Reshaping a minibinder against a PepSY-like protein

Our target is a PepSY-like domain-containing protein from Corallibacter sp.: MKKQVLIFAATICIAISGQSQDLAQNQVPSVILNTFNNSFPKASDIEWEMDGVLYNVDFEIGWNTDHEIWYNSQGVLVRHKEDITKDELPKVVMNRLKANFKGYAIDDIERMTDEDKISYKIELNTFTRQDLDVIIDQQGNLISKMLD

We start from this 93-residue minibinder: STKDALQSILNELEGIVKEAKKEVAEGDKDKDEIRKKLVAQLSSILIRAAKANPAMNIYLEKFLKVAHLFDLEQLIDEGEDLAEILKEIRDSQ

The site spans two stretches of loop and strand on the target, Phe101 to Asp107 and Asn125 to Asp131. The binder faces them with helices 2, 3 and 4, gathering nonpolar side chains around target Phe127 and acidic ones near target Arg129. Every structure and outcome here comes from prediction, and none has been measured. We compare each candidate with the parent sequence, meaning the best design so far.

We begin with Q41K+K62R. Binder Gln41, on helix 2, has no lasting target contact. Binder Lys62, on helix 3, hydrogen-bonds to the target's Thr126 backbone, lies against Phe127 and forms a salt bridge with Asp131. The pair is predicted to be neutral, so the parent stays. Keeping the positive charge may be enough, but the complex is too uncertain to tell.

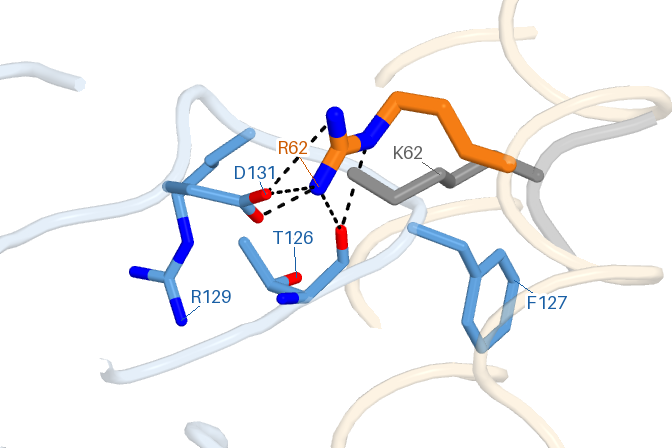
K62R near target Thr126, Phe127, Arg129 and Asp131, with the old side chain gray, the new one orange and target residues blue. Each close-up shows one of several predicted models, with close polar atoms joined by dashes; the description keeps to bonds found in a majority of the models.

K62Y+D81E changes that lysine along with binder Asp81 on helix 4, which touches target Thr128 and pairs with Arg129. The predicted effect is negative. No reliable binding arrangement emerges, though tyrosine's lack of a charge for target Asp131 is a plausible cost.

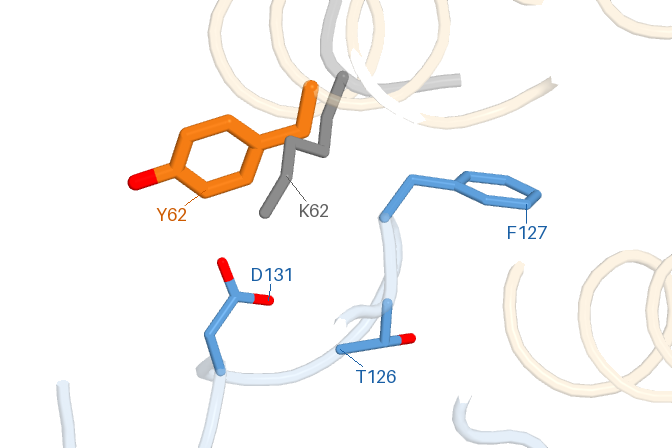
K62Y beside target Thr126, Phe127 and Asp131.

Next is V66T+E78M. Binder Val66 only grazes target Thr126 and Phe127, whereas binder Glu78 hydrogen-bonds along the target's Thr126 to Thr128 loop and pairs with Arg129. Predicted affinity is about unchanged, and we keep the parent. Methionine cannot reproduce that polar network, and the uncertain complex leaves this tolerance unexplained.

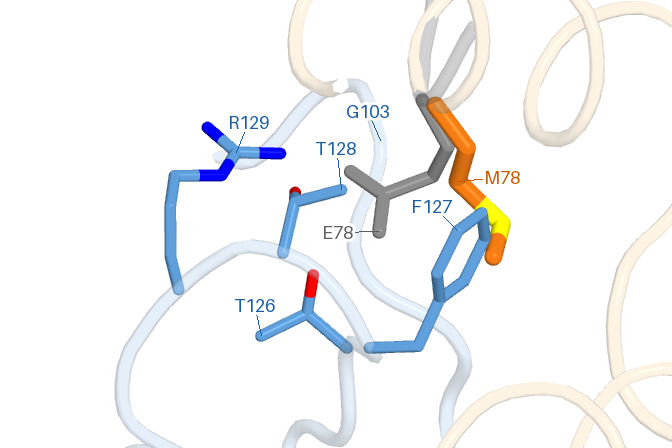
E78M overlaid on the parent's pose, near target Gly103 and Thr126 to Arg129.

D81T+L82V replaces binder Asp81, the partner of target Arg129, and binder Leu82, which brushes target Phe127 and Thr128. The predicted effect is neutral, and neither mutation is kept. Binder Thr81 still touches target Thr128 and Val82 stays marginal, while the salt bridge disappears, as does binder Glu78's bond to the target's Phe127 backbone. The charge at binder position 81 seems dispensable.

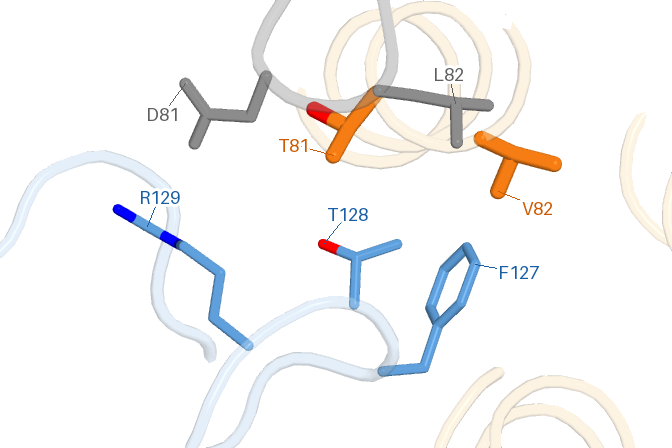
D81T and L82V facing target Phe127, Thr128 and Arg129.

F70E+E78L alters binder Glu78 again, together with binder Phe70, a loop residue resting on target Ala105, Thr126 and Phe127. This is expected to hurt. The binder cannot be placed with confidence, but a carboxylate is probably a poor substitute for a ring on that largely nonpolar patch.

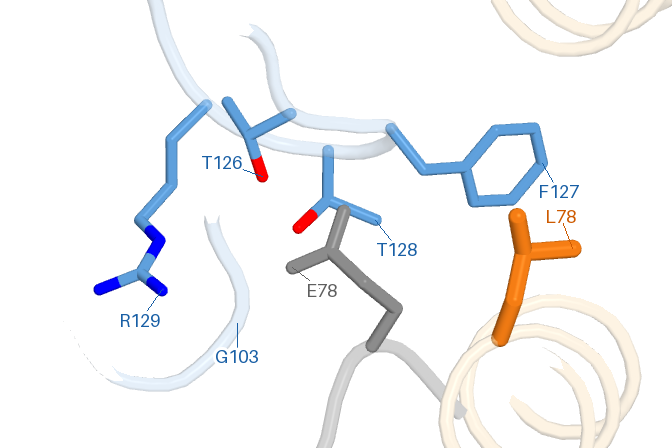
E78L with target Gly103 and Thr126 to Arg129.

D77N+L82K takes two peripheral binder residues: Asp77 skims target Lys102 and Gly103, and Leu82 skims target Phe127 and Thr128. Predicted affinity decreases. The new contacts are unresolved, though both mutations make the binder more positive, which may be unwelcome near target Lys102 and Arg129.

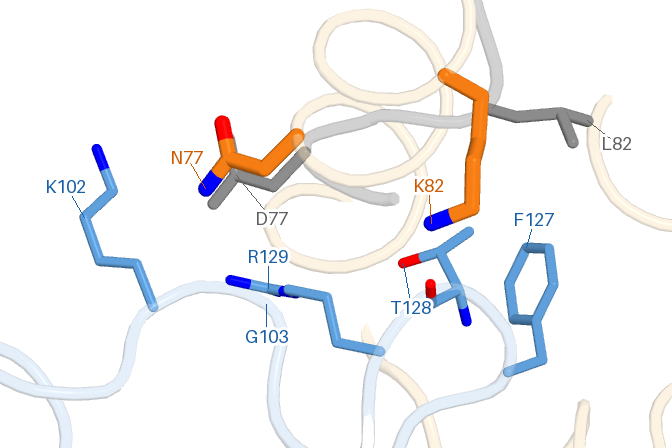
D77N and L82K overlaid on the parent's pose, near target Lys102, Gly103 and Phe127 to Arg129.

In K62L+I85S, we exchange the lysine that pairs with target Asp131, plus binder Ile85, which leans on target Thr128. The candidate is inferior by the score. Its geometry is uncertain, and either the missing charge or the smaller nonpolar surface could be responsible.

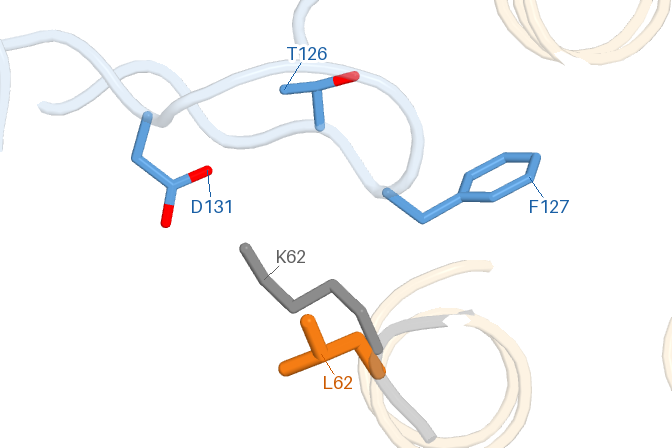
K62L superimposed on the parent's pose, beside target Thr126, Phe127 and Asp131.

Now consider V66I+F70Y. Binder Val66 hardly reaches target Thr126 and Phe127, while binder Phe70 covers both and Ala105. Predicted affinity increases greatly, and this becomes the parent sequence. Ile66 now packs against target Asn125, Thr126 and Phe127. Tyr70 keeps its ring on target Ala105 and Phe127 and adds a hydrogen bond to the Phe127 backbone. Binder Tyr59 and Leu82 also close in on that phenylalanine. A fuller enclosure and the new bond probably explain the gain, though we cannot divide the credit.

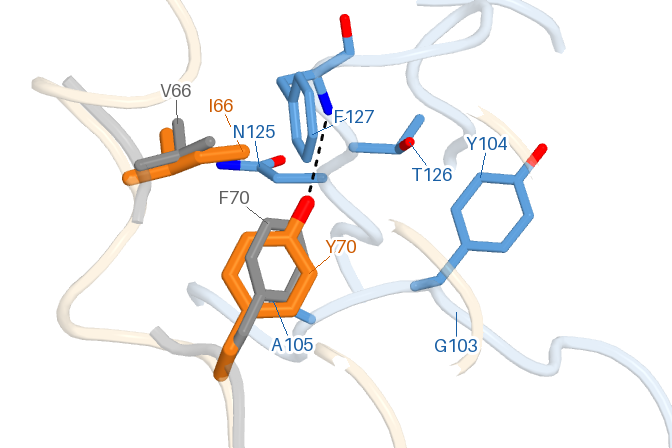
V66I and F70Y among target Gly103 to Ala105 and Asn125 to Phe127.

F63L+Y70H changes that tyrosine and binder Phe63, both in contact with target Phe127. The pair is predicted to be deleterious. Leu63 still reaches the target ring, but His70 retains only target Ala105. Although some contacts form elsewhere, binder Glu78 loses its hydrogen bond to target Thr126 and its salt bridge. Histidine may be too short to do tyrosine's job.

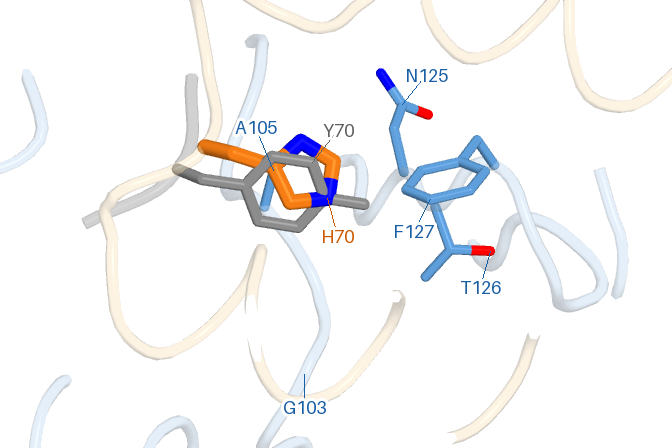
Y70H near target Ala105, Asn125, Thr126 and Phe127.

K62R+Q74W revisits the partner of target Asp131 and replaces binder Gln74, which touches target Gly103 and hydrogen-bonds to the Tyr104 backbone. The predicted effect is strongly negative. Arg62 preserves the lysine's contacts. Trp74 lies on target Lys98, Gly103 and Ile106 without the backbone bond, and binder Leu46 leaves target Phe127. Since arginine was tolerated earlier, the bulky tryptophan is the likelier cause.

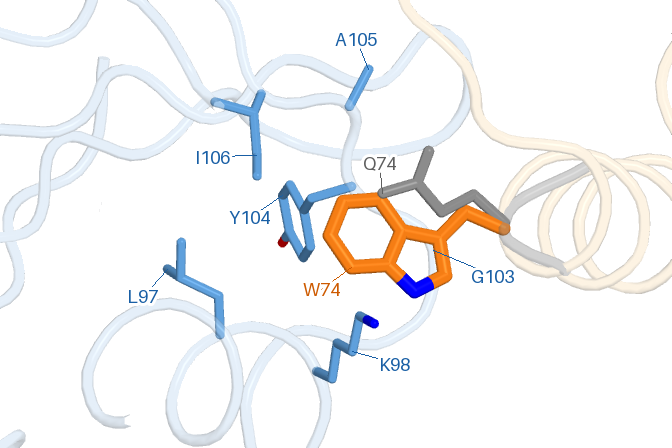
Q74W with target Lys98 and Gly103 to Ile106.

With A5E+D77F, we change binder Ala5, on helix 1 with no stable target contact, and binder Asp77, which now rests on target Lys102. This is expected to help, and both mutations carry forward. Glu5 stays out of contact, while Phe77 covers target Lys102 and Gly103. A ring lying on the lysine's carbon chain and the exposed glycine is the likely benefit, although it is not tested alone.

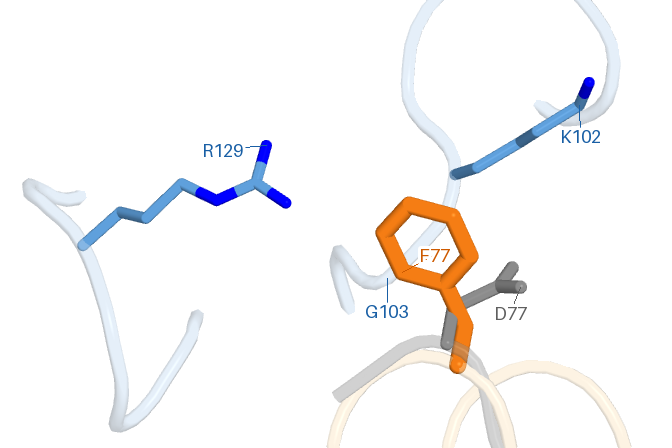
D77F beside target Lys102, Gly103 and Arg129.

L46N+I85A replaces binder Leu46, which meets target Phe127 from helix 2, and binder Ile85, against target Thr128. Predicted affinity decreases sharply. There is no dependable complex to inspect, but making one side chain polar and shortening the other plausibly loosens the packing around the target loop.

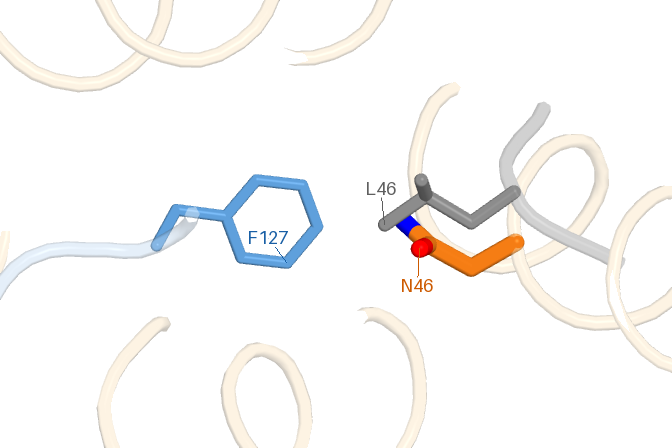
L46N next to target Phe127.

Then comes L69D+Y70W. Binder Leu69 lies on target Asp107 and Asn125, and binder Tyr70 bonds to the target's Phe127 backbone. The candidate is far inferior by the score. Its placement is unclear, but aspartate may repel target Asp107, and tryptophan is larger than tyrosine and lacks its hydroxyl.

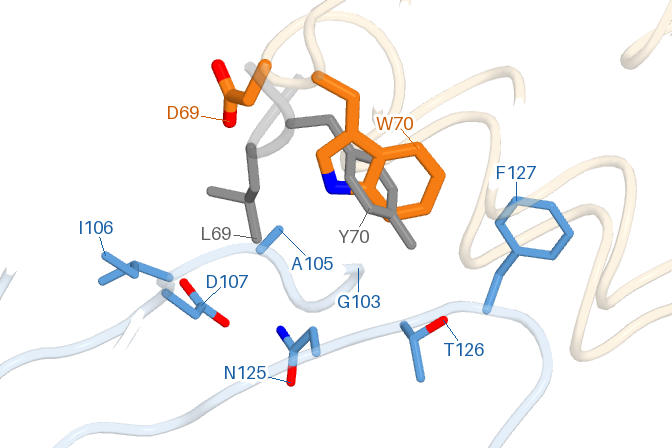
L69D and Y70W near target Ala105, Asp107, Asn125 and Phe127.

K62V+L69T puts short, branched residues on binder helix 3, where Lys62 reaches target Asp131 and Leu69 covers target Asp107 and Asn125. These are expected to hurt badly. The structure is unreliable, so we can only infer that lost charge and reach, perhaps with a less stable helix, are to blame.

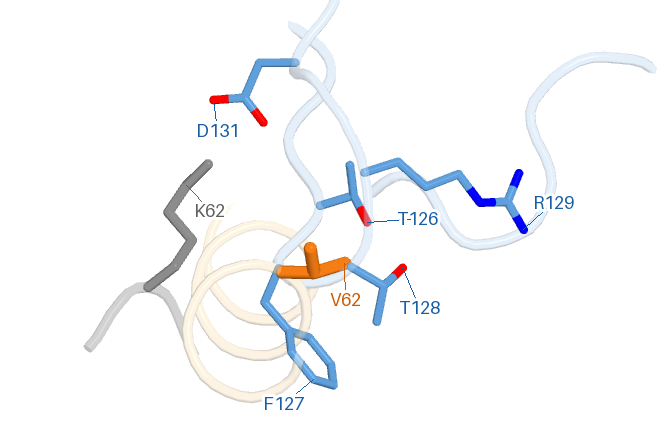
K62V laid onto the parent's pose, with target Thr126 to Arg129 and Asp131.

Y59T+L69R changes the same leucine along with binder Tyr59, which lies across target Phe127 and Thr128. The combination is predicted to be highly deleterious. Arginine could in principle pair with target Asp107, but no trustworthy arrangement supports that. Losing the packing of the ring, the leucine or both may matter more.

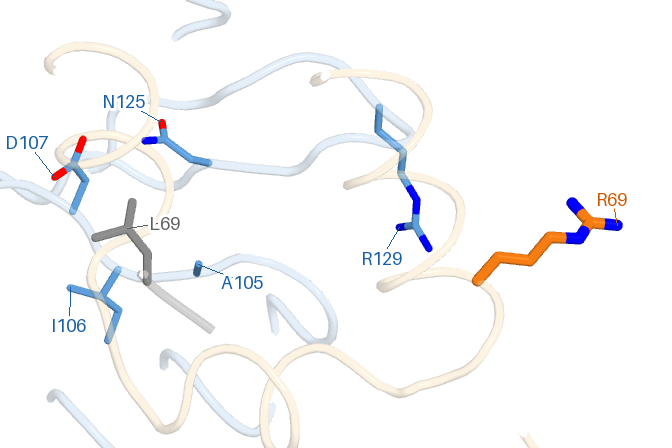
L69R overlaid on the parent's pose, near target Ala105, Asp107 and Asn125.

Q74N+D81Y acts on binder helix 4, where Gln74 bonds to the target's Tyr104 backbone and Asp81 meets target Thr128 and Arg129. The predicted effect is positive, and we keep both. Asn74 packs against target Gly103 and Tyr104 and hydrogen-bonds to both backbones, while Tyr81 rests on target Thr128 and Arg129. The shorter amide seems to fit this backbone well, and ring packing may make up for the salt bridge.

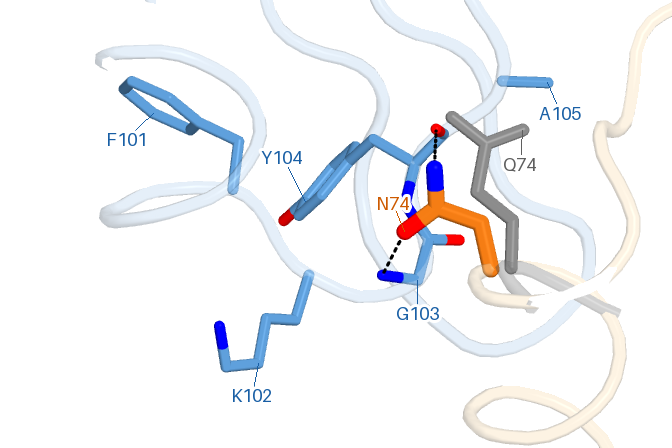
Q74N alongside target Phe101 to Ala105.

The best design overall therefore carries A5E+V66I+F70Y+Q74N+D77F+D81Y. It is far superior to the start by the score, and its interface is confidently predicted. Here is its sequence: STKDELQSILNELEGIVKEAKKEVAEGDKDKDEIRKKLVAQLSSILIRAAKANPAMNIYLEKFLKIAHLYDLENLIFEGEYLAEILKEIRDSQ

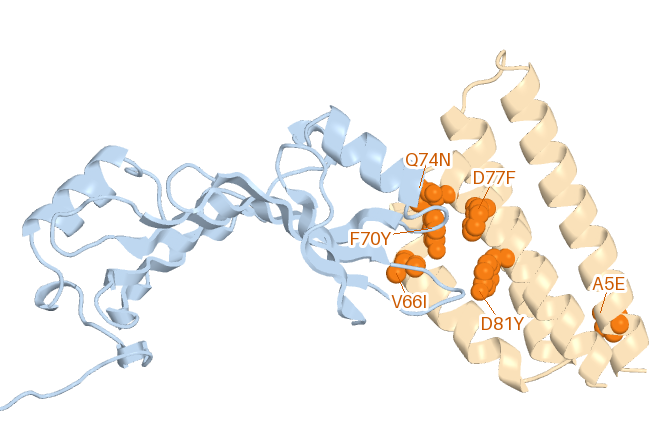
The final complex, with the target pale blue, the binder pale orange and side chains that differ from the start as orange spheres.

So what does this target want? The predictions favor a snug nonpolar enclosure for target Phe127, built from binder Leu46, Tyr59, Phe63, Ile66, Tyr70 and Leu82, with Leu69 and Ile85 packing nearby. They favor hydrogen bonds to the target backbone from binder Tyr70 and a small amide at 74, and a long, positive side chain at 62 for target Asp131. At the rim, aromatic rings at binder positions 77 and 81 appear to suit target Lys102 and Arg129. Binder Glu78 bonds along the target's Thr126 to Arg129 loop, though its necessity is unproven.

The predictions argue against small or polar replacements at binder positions 46, 59, 69 and 85, uncharged residues at 62, glutamate, histidine or tryptophan at 70, bulk at 74 and lysine at 82. Because the mutations come in pairs, each of these preferences remains an inference.